The target is an acetyltransferase of the GNAT family from Williamsia, possibly a single domain of the full protein: MPSAHGVVNPVSPRPSGHGPTTPNARVWVAHTPDQAVGMVCLTEYTRMPSPRTSAAGSWGYLGHLYVRPEYRGVGIGARLVDCLLHNAEVRGYRKVILSPSELSMPLYSRHGFTRDNDVMVRRL

The starting design is a nanobody of 122 residues: QVQLQESGGGLVQAGGSLRLSCAVSGSGITVLDTDWYRQAPGKQRELVASLVTGGITNYADSVKGRFTITRDNAKNTVYLQMNSLKPEDTAVYYCHAEVLLRGPGLRIDDYWGQGTQVTVSS

Modelled complex:
């Protein structure tokens, strides 16, 4: 089975503070020995302290989850989401948010995301 | 730009009820976690009720069983139903919302309303 813990592409550095902050992104790529077969992206957003917290914090946006059709149904998407969530936990993100399709909702629900409005959210 | 507008405050006798509303306006928004806070004169602002993802609610002990927070996502409006009001509930009530903004880039920020006065007379 291709490893969801395979190559992690370098995260592009954030632009120095000359304008709106460009989100910092991390990408996981699932590989067979010869080709990339899936990906997912975690984009970091930093927040100011809120009344419920006394410190600045970060949240993540899960995007670009994709698995090549011939490799679907064998758990690669779930492994990519696992890698993303582990990284978000290690980095101390408060939550991860995504905009699901109807077909993707069961996968995300199995990873602890819940529907809220038009997004799904996983608190960490 | 995101704005929160509270309404529904006023003067009410002890034992009465009020329903506060907080309308969240803005383009390309998703309202996420929401809260009601209150601040009496000379006191610190305190959390009264919160409604977070999954429909989970939390209440200050002083209002449990009397206050109910709800949200109407279609209207982007948060409510606080306040029953069995006591003089101790007199305060300015503020709504707070965590809002996801979709535009050239994604943002999550916290927004506050201007507050609405609730006065409970004996």
């Amino acid at each position: 089975m291709p490893s969801a813990h395979g190559v992690v592409n370098p995260v592009s550095p954030r632009p120095s503070g000359h304008g709106p902050t460009t989100p910092n992104a991390r990408v996981w790529v699932a590989h067979t020995p010869d080709q990339a077969v899936g990906m997912v992206c975690l984009t970091e957003y930093t927040r100011m302290p809120s009344p419920r917290t006394s410190a600045a914090g970060s949240w993540g946006y899960l995007g670009h989850l994709y698995v090549r059709p011939e490799y679907r149904g064998v758990g690669i998407g779930a492994r990519l989401v696992d890698c993303l969530l582990h990284n978000a936990e290690v980095r101390g993100y408060r939550k991860v948010i995504l905009s699901p399709s109807e077909l993707s909702m069961p996968l995300y629900s199995r990873h602890g995301f819940t529907r809220d409005n038009d997004v799904m959210v996983r608190r960490l | 730009q995101v704005q929160l507008q509270e309404s529904g405050g006023g003067l009410v006798q002890a034992g009465g009820s009020l329903r506060l509303s907080c309308a969240v306006s803005g383009s390309g928004i998703t309202v996420l976690d929401t809260d009601w806070y209150r601040q009496a004169p000379g006191k610190q602002r305190e959390l009264v009720a919160s409604l977070v993802t999954g429909g989970i609610t939390n209440y200050a002990d002083s209002v449990k069983g009397r206050f109910t927070i709800t949200r109407d996502n279609a209207k982007n409006t948060v409510y606080l139903q306040m029953n069995s009001l006591k003089p101790e509930d007199t305060a300015v009530y503020y709504c707070h919302a965590e809002v996801l903004l979709r535009g050239p880039g994604l943002r999550i920020d916290d927004y506050w309303g201007q507050g609405t006065q609730v006065t409970v007379s004996s």

The structures, and every gain, loss or tie in binding described here, are computational estimates rather than measurements. Numbering runs sequentially along each chain and follows no antibody scheme.

The nanobody sits against several strands of the target and their adjoining loops. Its Asp33, Asp35, Glu98 and Asp110 form salt bridges with a basic patch made of the target's Arg47, Arg52, Lys95 and Arg123. The charges are reversed nearby, where the binder's Arg71 and Arg102 pair with the target's Asp116 and Asp118. CDR2 lies against the target's Val121 and Arg123, while CDR3 reaches its Trp59 and Tyr61.

The first candidate is L106V, at a CDR3 leucine resting on the target's Tyr61. Predicted affinity is essentially unchanged, so the starting design remains the running best. Valine keeps that contact and its backbone hydrogen-bonds to the target's Tyr45, but the binder's Arg102 loses its salt bridge, so gains and losses may cancel.

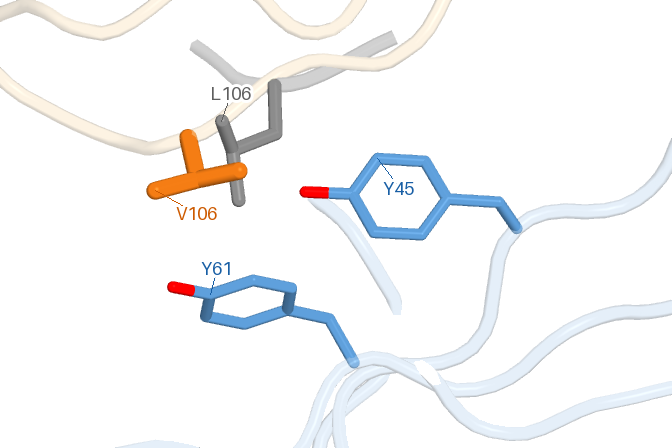
L106V beside the target's Tyr45 and Tyr61, with the old side chain gray, the new one orange and target residues blue. Dashes in these pictures mark polar contacts in a single prediction; a bond that most other predictions lack is treated as absent in the text.

Next come V31T, R102K and D110L together. Val31 makes a backbone hydrogen bond to the target's Asn117, Arg102 engages its Ser99 and Asp118, and Asp110 pairs with its Arg47. This is a far poorer predicted binder, with no reliable placement on the target. Disturbing two charged contacts could be responsible, though the changes cannot be separated.

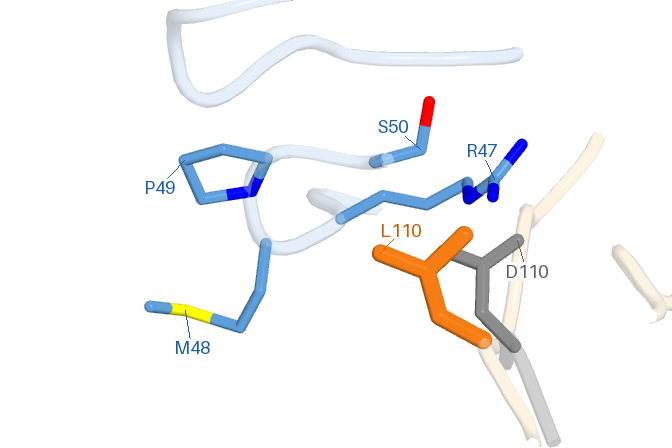
D110L laid onto the earlier pose, near the target's Arg47, Met48, Pro49 and Ser50.

V52L lengthens a CDR2 side chain that leans on the target's Arg123. The modelled interaction gets stronger, and this becomes the running best. Leucine has the same partner, and the binder's Asn73 gains a hydrogen bond to the target's Asp116. The extra carbon probably gives a better fit against the hydrocarbon stem of the arginine.

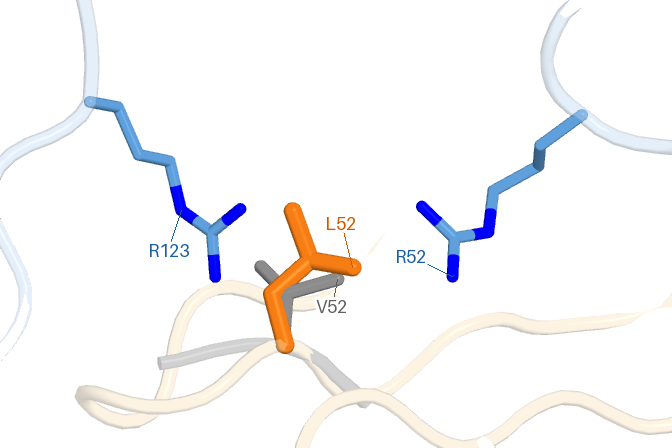
V52L with the target's Arg52 and Arg123.

T30S and D33M both alter CDR1, where Thr30 touches the target's Asn117 and Asp118, and Asp33 now pairs with its Arg52, Lys95 and Arg123. Predicted affinity decreases sharply. Ser30 hydrogen-bonds to Asp118, but Met33 merely rests against Arg52, and several backbone hydrogen bonds disappear. Losing a negative charge amid so many positive ones is the likeliest cause.

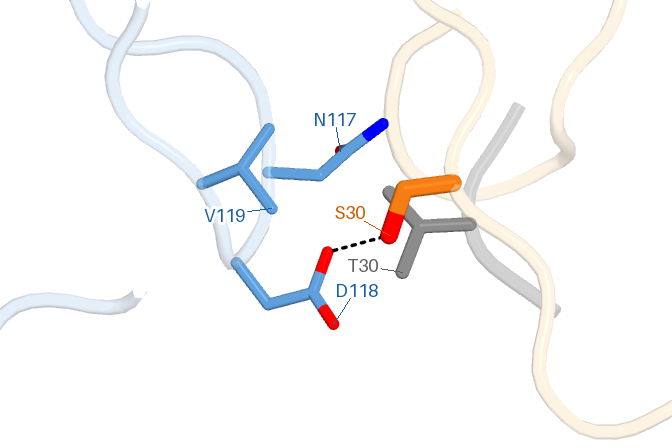
T30S beside the target's Asn117, Asp118 and Val119.

V99I changes a CDR3 residue with no lasting target contact. The candidate is predicted to bind about as well as the running best and is not kept. Isoleucine makes no steady contact either, which presumably explains the tie.

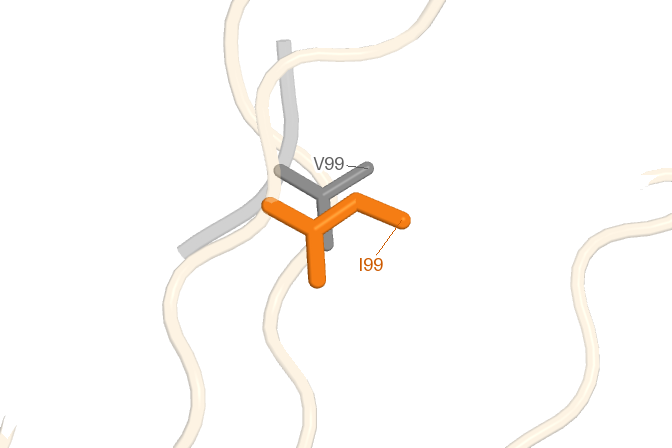
V99I, with no target residue near enough to draw.

D33E lengthens the acid in the basic patch, while G55F adds a ring where CDR2 just grazes the target's Asp116. The pair is expected to reduce affinity greatly, and no dependable pose emerges. Glutamate preserves the charge, so its reach may be unsuitable, or phenylalanine may not fit in place of glycine.

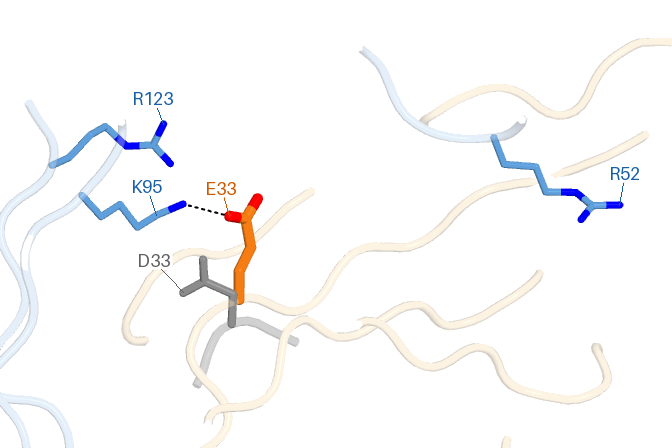
D33E among the target's Arg52, Lys95 and Arg123.

T30N and L52Q put amides at the threonine beside the target's Asn117 and Asp118 and the leucine on its Arg123. The modelled interaction gets weaker. Asn30 hydrogen-bonds to Asp118 and Gln52 still meets Arg123, but the binder's Val31, Thr53 and Gly54 lose backbone hydrogen bonds. The same bonds vanished in the candidate containing T30S, hinting that threonine helps position these loops.

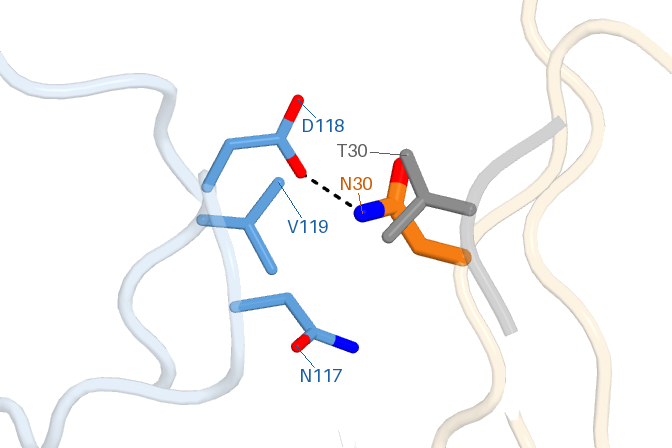
T30N with the target's Asn117, Asp118 and Val119.

L52K replaces that same leucine on the target's Arg123, and P104L changes a CDR3 proline with no regular partner. The result is a poorer predicted binder. Leu104 finds no partner either, while Lys52 brings a positive charge close to Arg123, making repulsion a reasonable explanation.

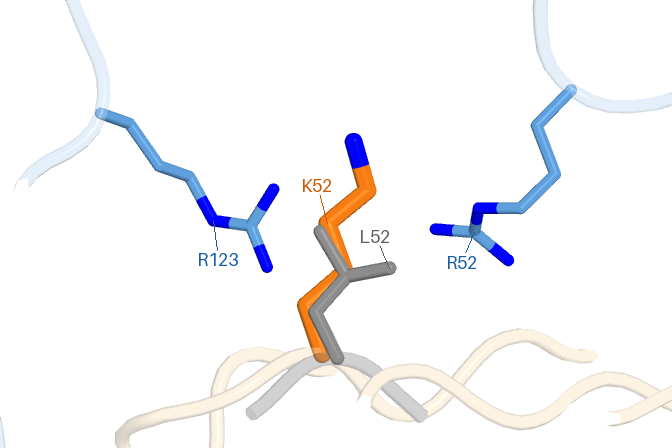
L52K near the target's Arg52 and Arg123.

L106P acts on the leucine that now lies against the target's Tyr45 and Tyr61. This candidate is predicted to bind more weakly. Like valine, proline touches Tyr61 and makes a backbone hydrogen bond to Tyr45, but the binder's Arg102 loses its bond to the target's Ser99. Since valine was tolerated, proline's constraint on the backbone is a likelier problem than its size.

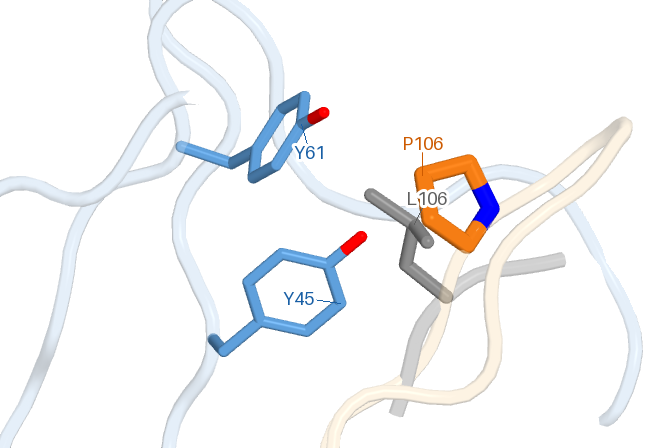
L106P against the target's Tyr45 and Tyr61.

G28N changes a CDR1 glycine without steady contacts, and L100F enlarges a CDR3 leucine that only brushes the target's Trp59 and Val119. Predicted affinity increases, and both changes join the running best. Phe100 nestles against the target's Trp59, Tyr61, Ile97 and Val119, while Asn28 has no stable partner. Fuller coverage of this hydrophobic surface is a plausible reason, although neither change is tested alone.

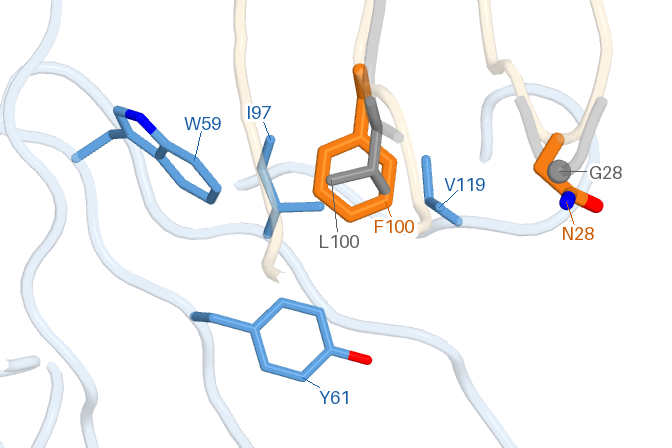
L100F and G28N, shown with the target's Trp59, Tyr61, Ile97 and Val119.

F100L takes that ring off the hydrophobic surface again, together with P104H at the noncontacting proline and I108A at an isoleucine touching the target's Trp59 and Ile97. The candidate is predicted to bind more tightly, and all three changes carry forward. The pose shifts: Leu100 touches the target's Tyr61, Ala108 fits against its Tyr45 and Trp59, and His104 makes no steady contact. The binder's Leu32 also reaches Trp59, and its Asp35 switches from the target's Arg52 to Arg47. Smaller side chains may let the nanobody settle differently, and in this setting the ring is evidently dispensable.

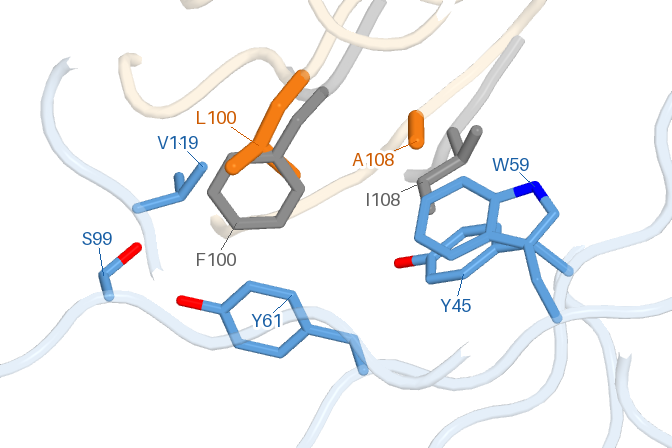
F100L and I108A, with the old binder laid onto the new pose, beside the target's Tyr45, Trp59, Tyr61, Ser99 and Val119.

E98M removes the acid that pairs with the target's Arg47 and Lys95, and L106K replaces the leucine on its Tyr61. The modelled interaction gets much weaker. In a shifted pose, Met98 touches the target's Trp59 and Lys106 stays on Tyr61, while the binder's Asp33 loses its bridge to Arg123. Trading an acid away and adding a base probably suits this positive surface poorly.

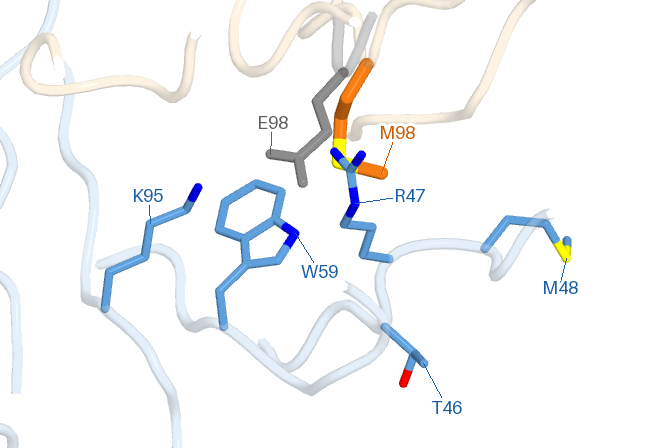
E98M with the target's Thr46, Arg47, Met48, Trp59 and Lys95.

T30R and L32R replace the CDR1 threonine bonded to the target's Asp118 and the leucine on its Trp59 and Val119. Predicted affinity falls steeply, and the complex has no trustworthy pose. An arginine near Asp118 might look attractive, but two long, charged side chains may be too much for a close, partly hydrophobic fit.

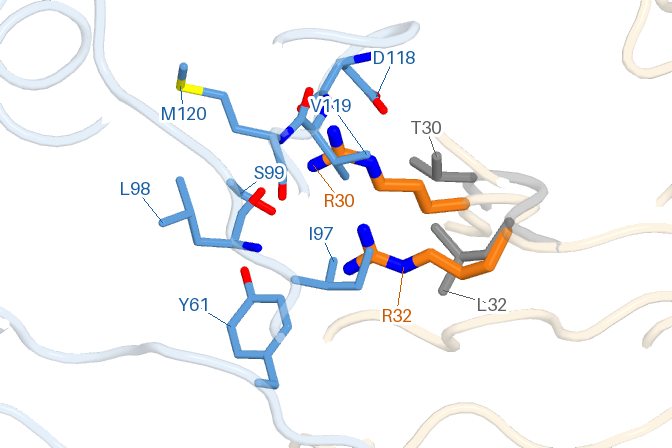
L32R and T30R laid onto the earlier pose, with the target's Tyr61, Ile97, Leu98, Ser99, Asp118, Val119 and Met120.

D33E is next paired with D110F. In the running best, Asp33 bridges the target's Lys95 and Arg123, and Asp110 hydrogen-bonds to the backbone of its Met48. This makes a much poorer predicted binder. The pose moves, with Glu33 pairing with the target's Arg52 and Arg123 and Phe110 lying against its Arg47, Ser50 and Arg52. The binder's Asp35 and Leu52 lose their partners, so the new packing apparently cannot repay the disruption.

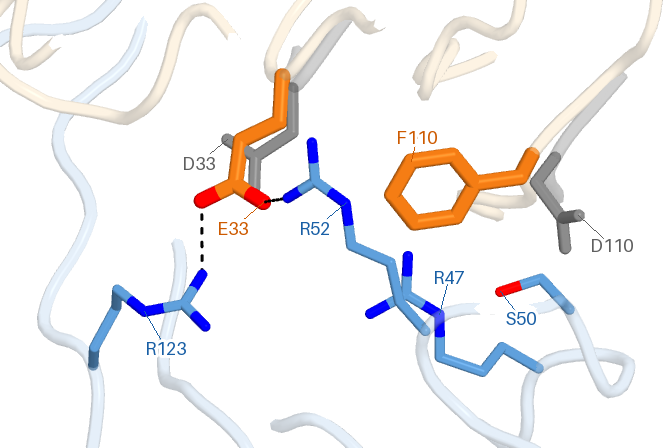
D33E and D110F, with the old binder laid onto the new pose, near the target's Arg47, Ser50, Arg52 and Arg123.

A108Y puts a large ring where alanine meets the target's Tyr45 and Trp59. The change is expected to reduce affinity. Tyrosine touches the same residues, but the binder's Leu32 loses Trp59 and its Asp35 loses Arg47. Both contacts arrived with the candidate that introduced Ala108, suggesting that a small residue here makes room for them.

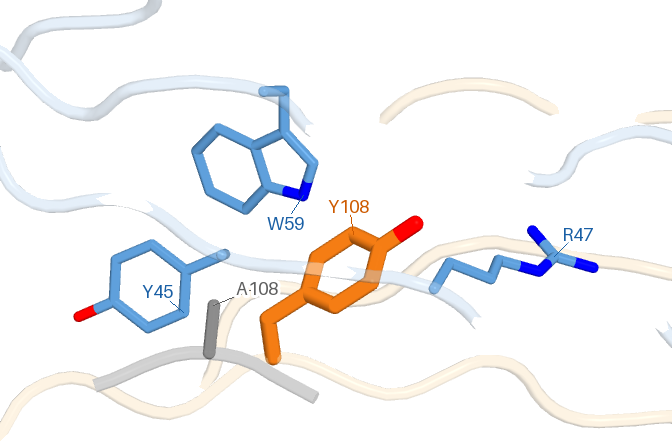
A108Y among the target's Tyr45, Arg47 and Trp59.

G55L changes only the CDR2 glycine that skims the target's Asp116. The candidate is predicted to bind far more weakly. Leucine hardly reaches the target's Thr114, and neighboring Ile56 in the binder loses contact with the target's Arg123. Together with the candidate containing G55F, this suggests that the turn needs glycine's flexibility or lack of bulk.

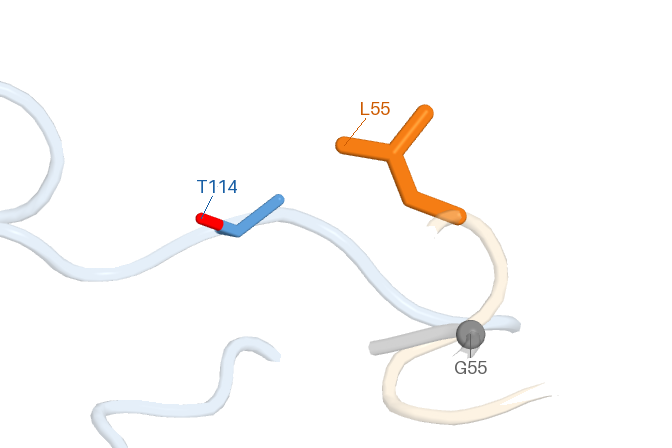
G55L near the target's Thr114.

I56P replaces the CDR2 isoleucine on the target's Arg123, while L101I changes a CDR3 residue with no consistent contact. Predicted affinity holds about level, and the running best stays. Neither new residue has a steady partner, so the Ile56 contact seems expendable, perhaps offset by the binder's Leu32 reaching the target's Ile97.

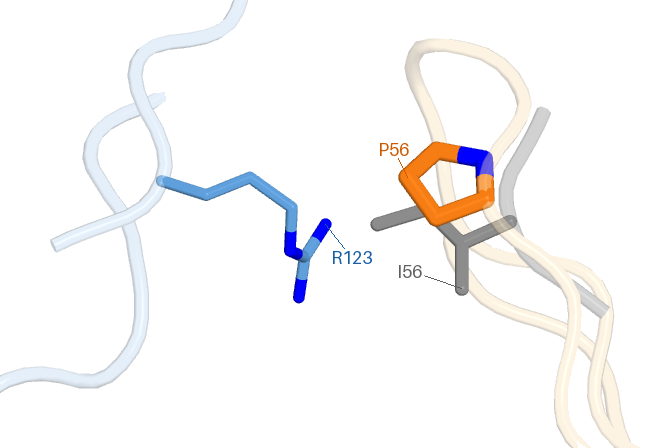
I56P beside the target's Arg123.

The best design overall carries G28N, V52L, P104H and I108A, with position 100 back at leucine. It is a far better predicted binder than the start, and its interface is modelled with confidence: QVQLQESGGGLVQAGGSLRLSCAVSGSNITVLDTDWYRQAPGKQRELVASLLTGGITNYADSVKGRFTITRDNAKNTVYLQMNSLKPEDTAVYYCHAEVLLRGHGLRADDYWGQGTQVTVSS

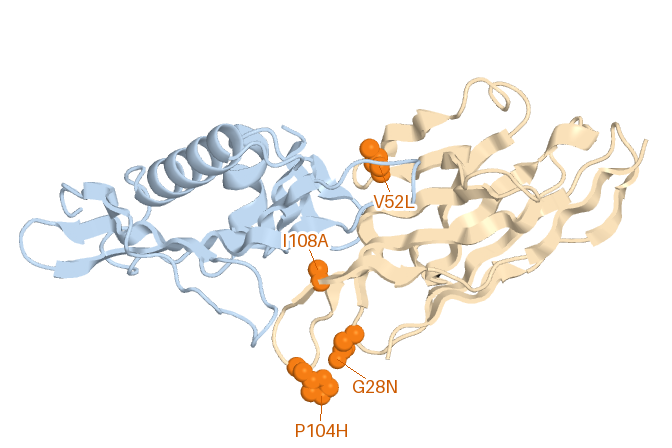
The final complex, with the target pale blue, the binder pale orange and side chains that differ from the start as orange spheres.

Against this target, the predictions favor acids facing the basic patch: Asp33 for the target's Lys95 and Arg123, Asp35 for its Arg47, and Glu98 for its Arg47 and Lys95, with Asp110 bonding to its Met48 backbone. The binder's Arg71 and Arg102 answer the target's Asp116 and Asp118, and Thr30 also bonds to Asp118. Most of this support comes from contacts and combined changes, so individual contributions remain uncertain.

The clearest preferences are for leucine at binder position 52 against the target's Arg123, glycine at 55, and alanine over tyrosine at 108 beside the target's Tyr45 and Trp59. Moderate hydrophobic side chains at 32, 100 and 106 cover the target's Trp59, Tyr61 and Val119, with valine also acceptable at 106. Asn28 and His104 come along without steady contacts, and their value is unknown. The predictions argue against removing the acids, lengthening Asp33, adding positive charge near the basic or hydrophobic patches, placing proline at 106, or putting bulk at 55 or 108.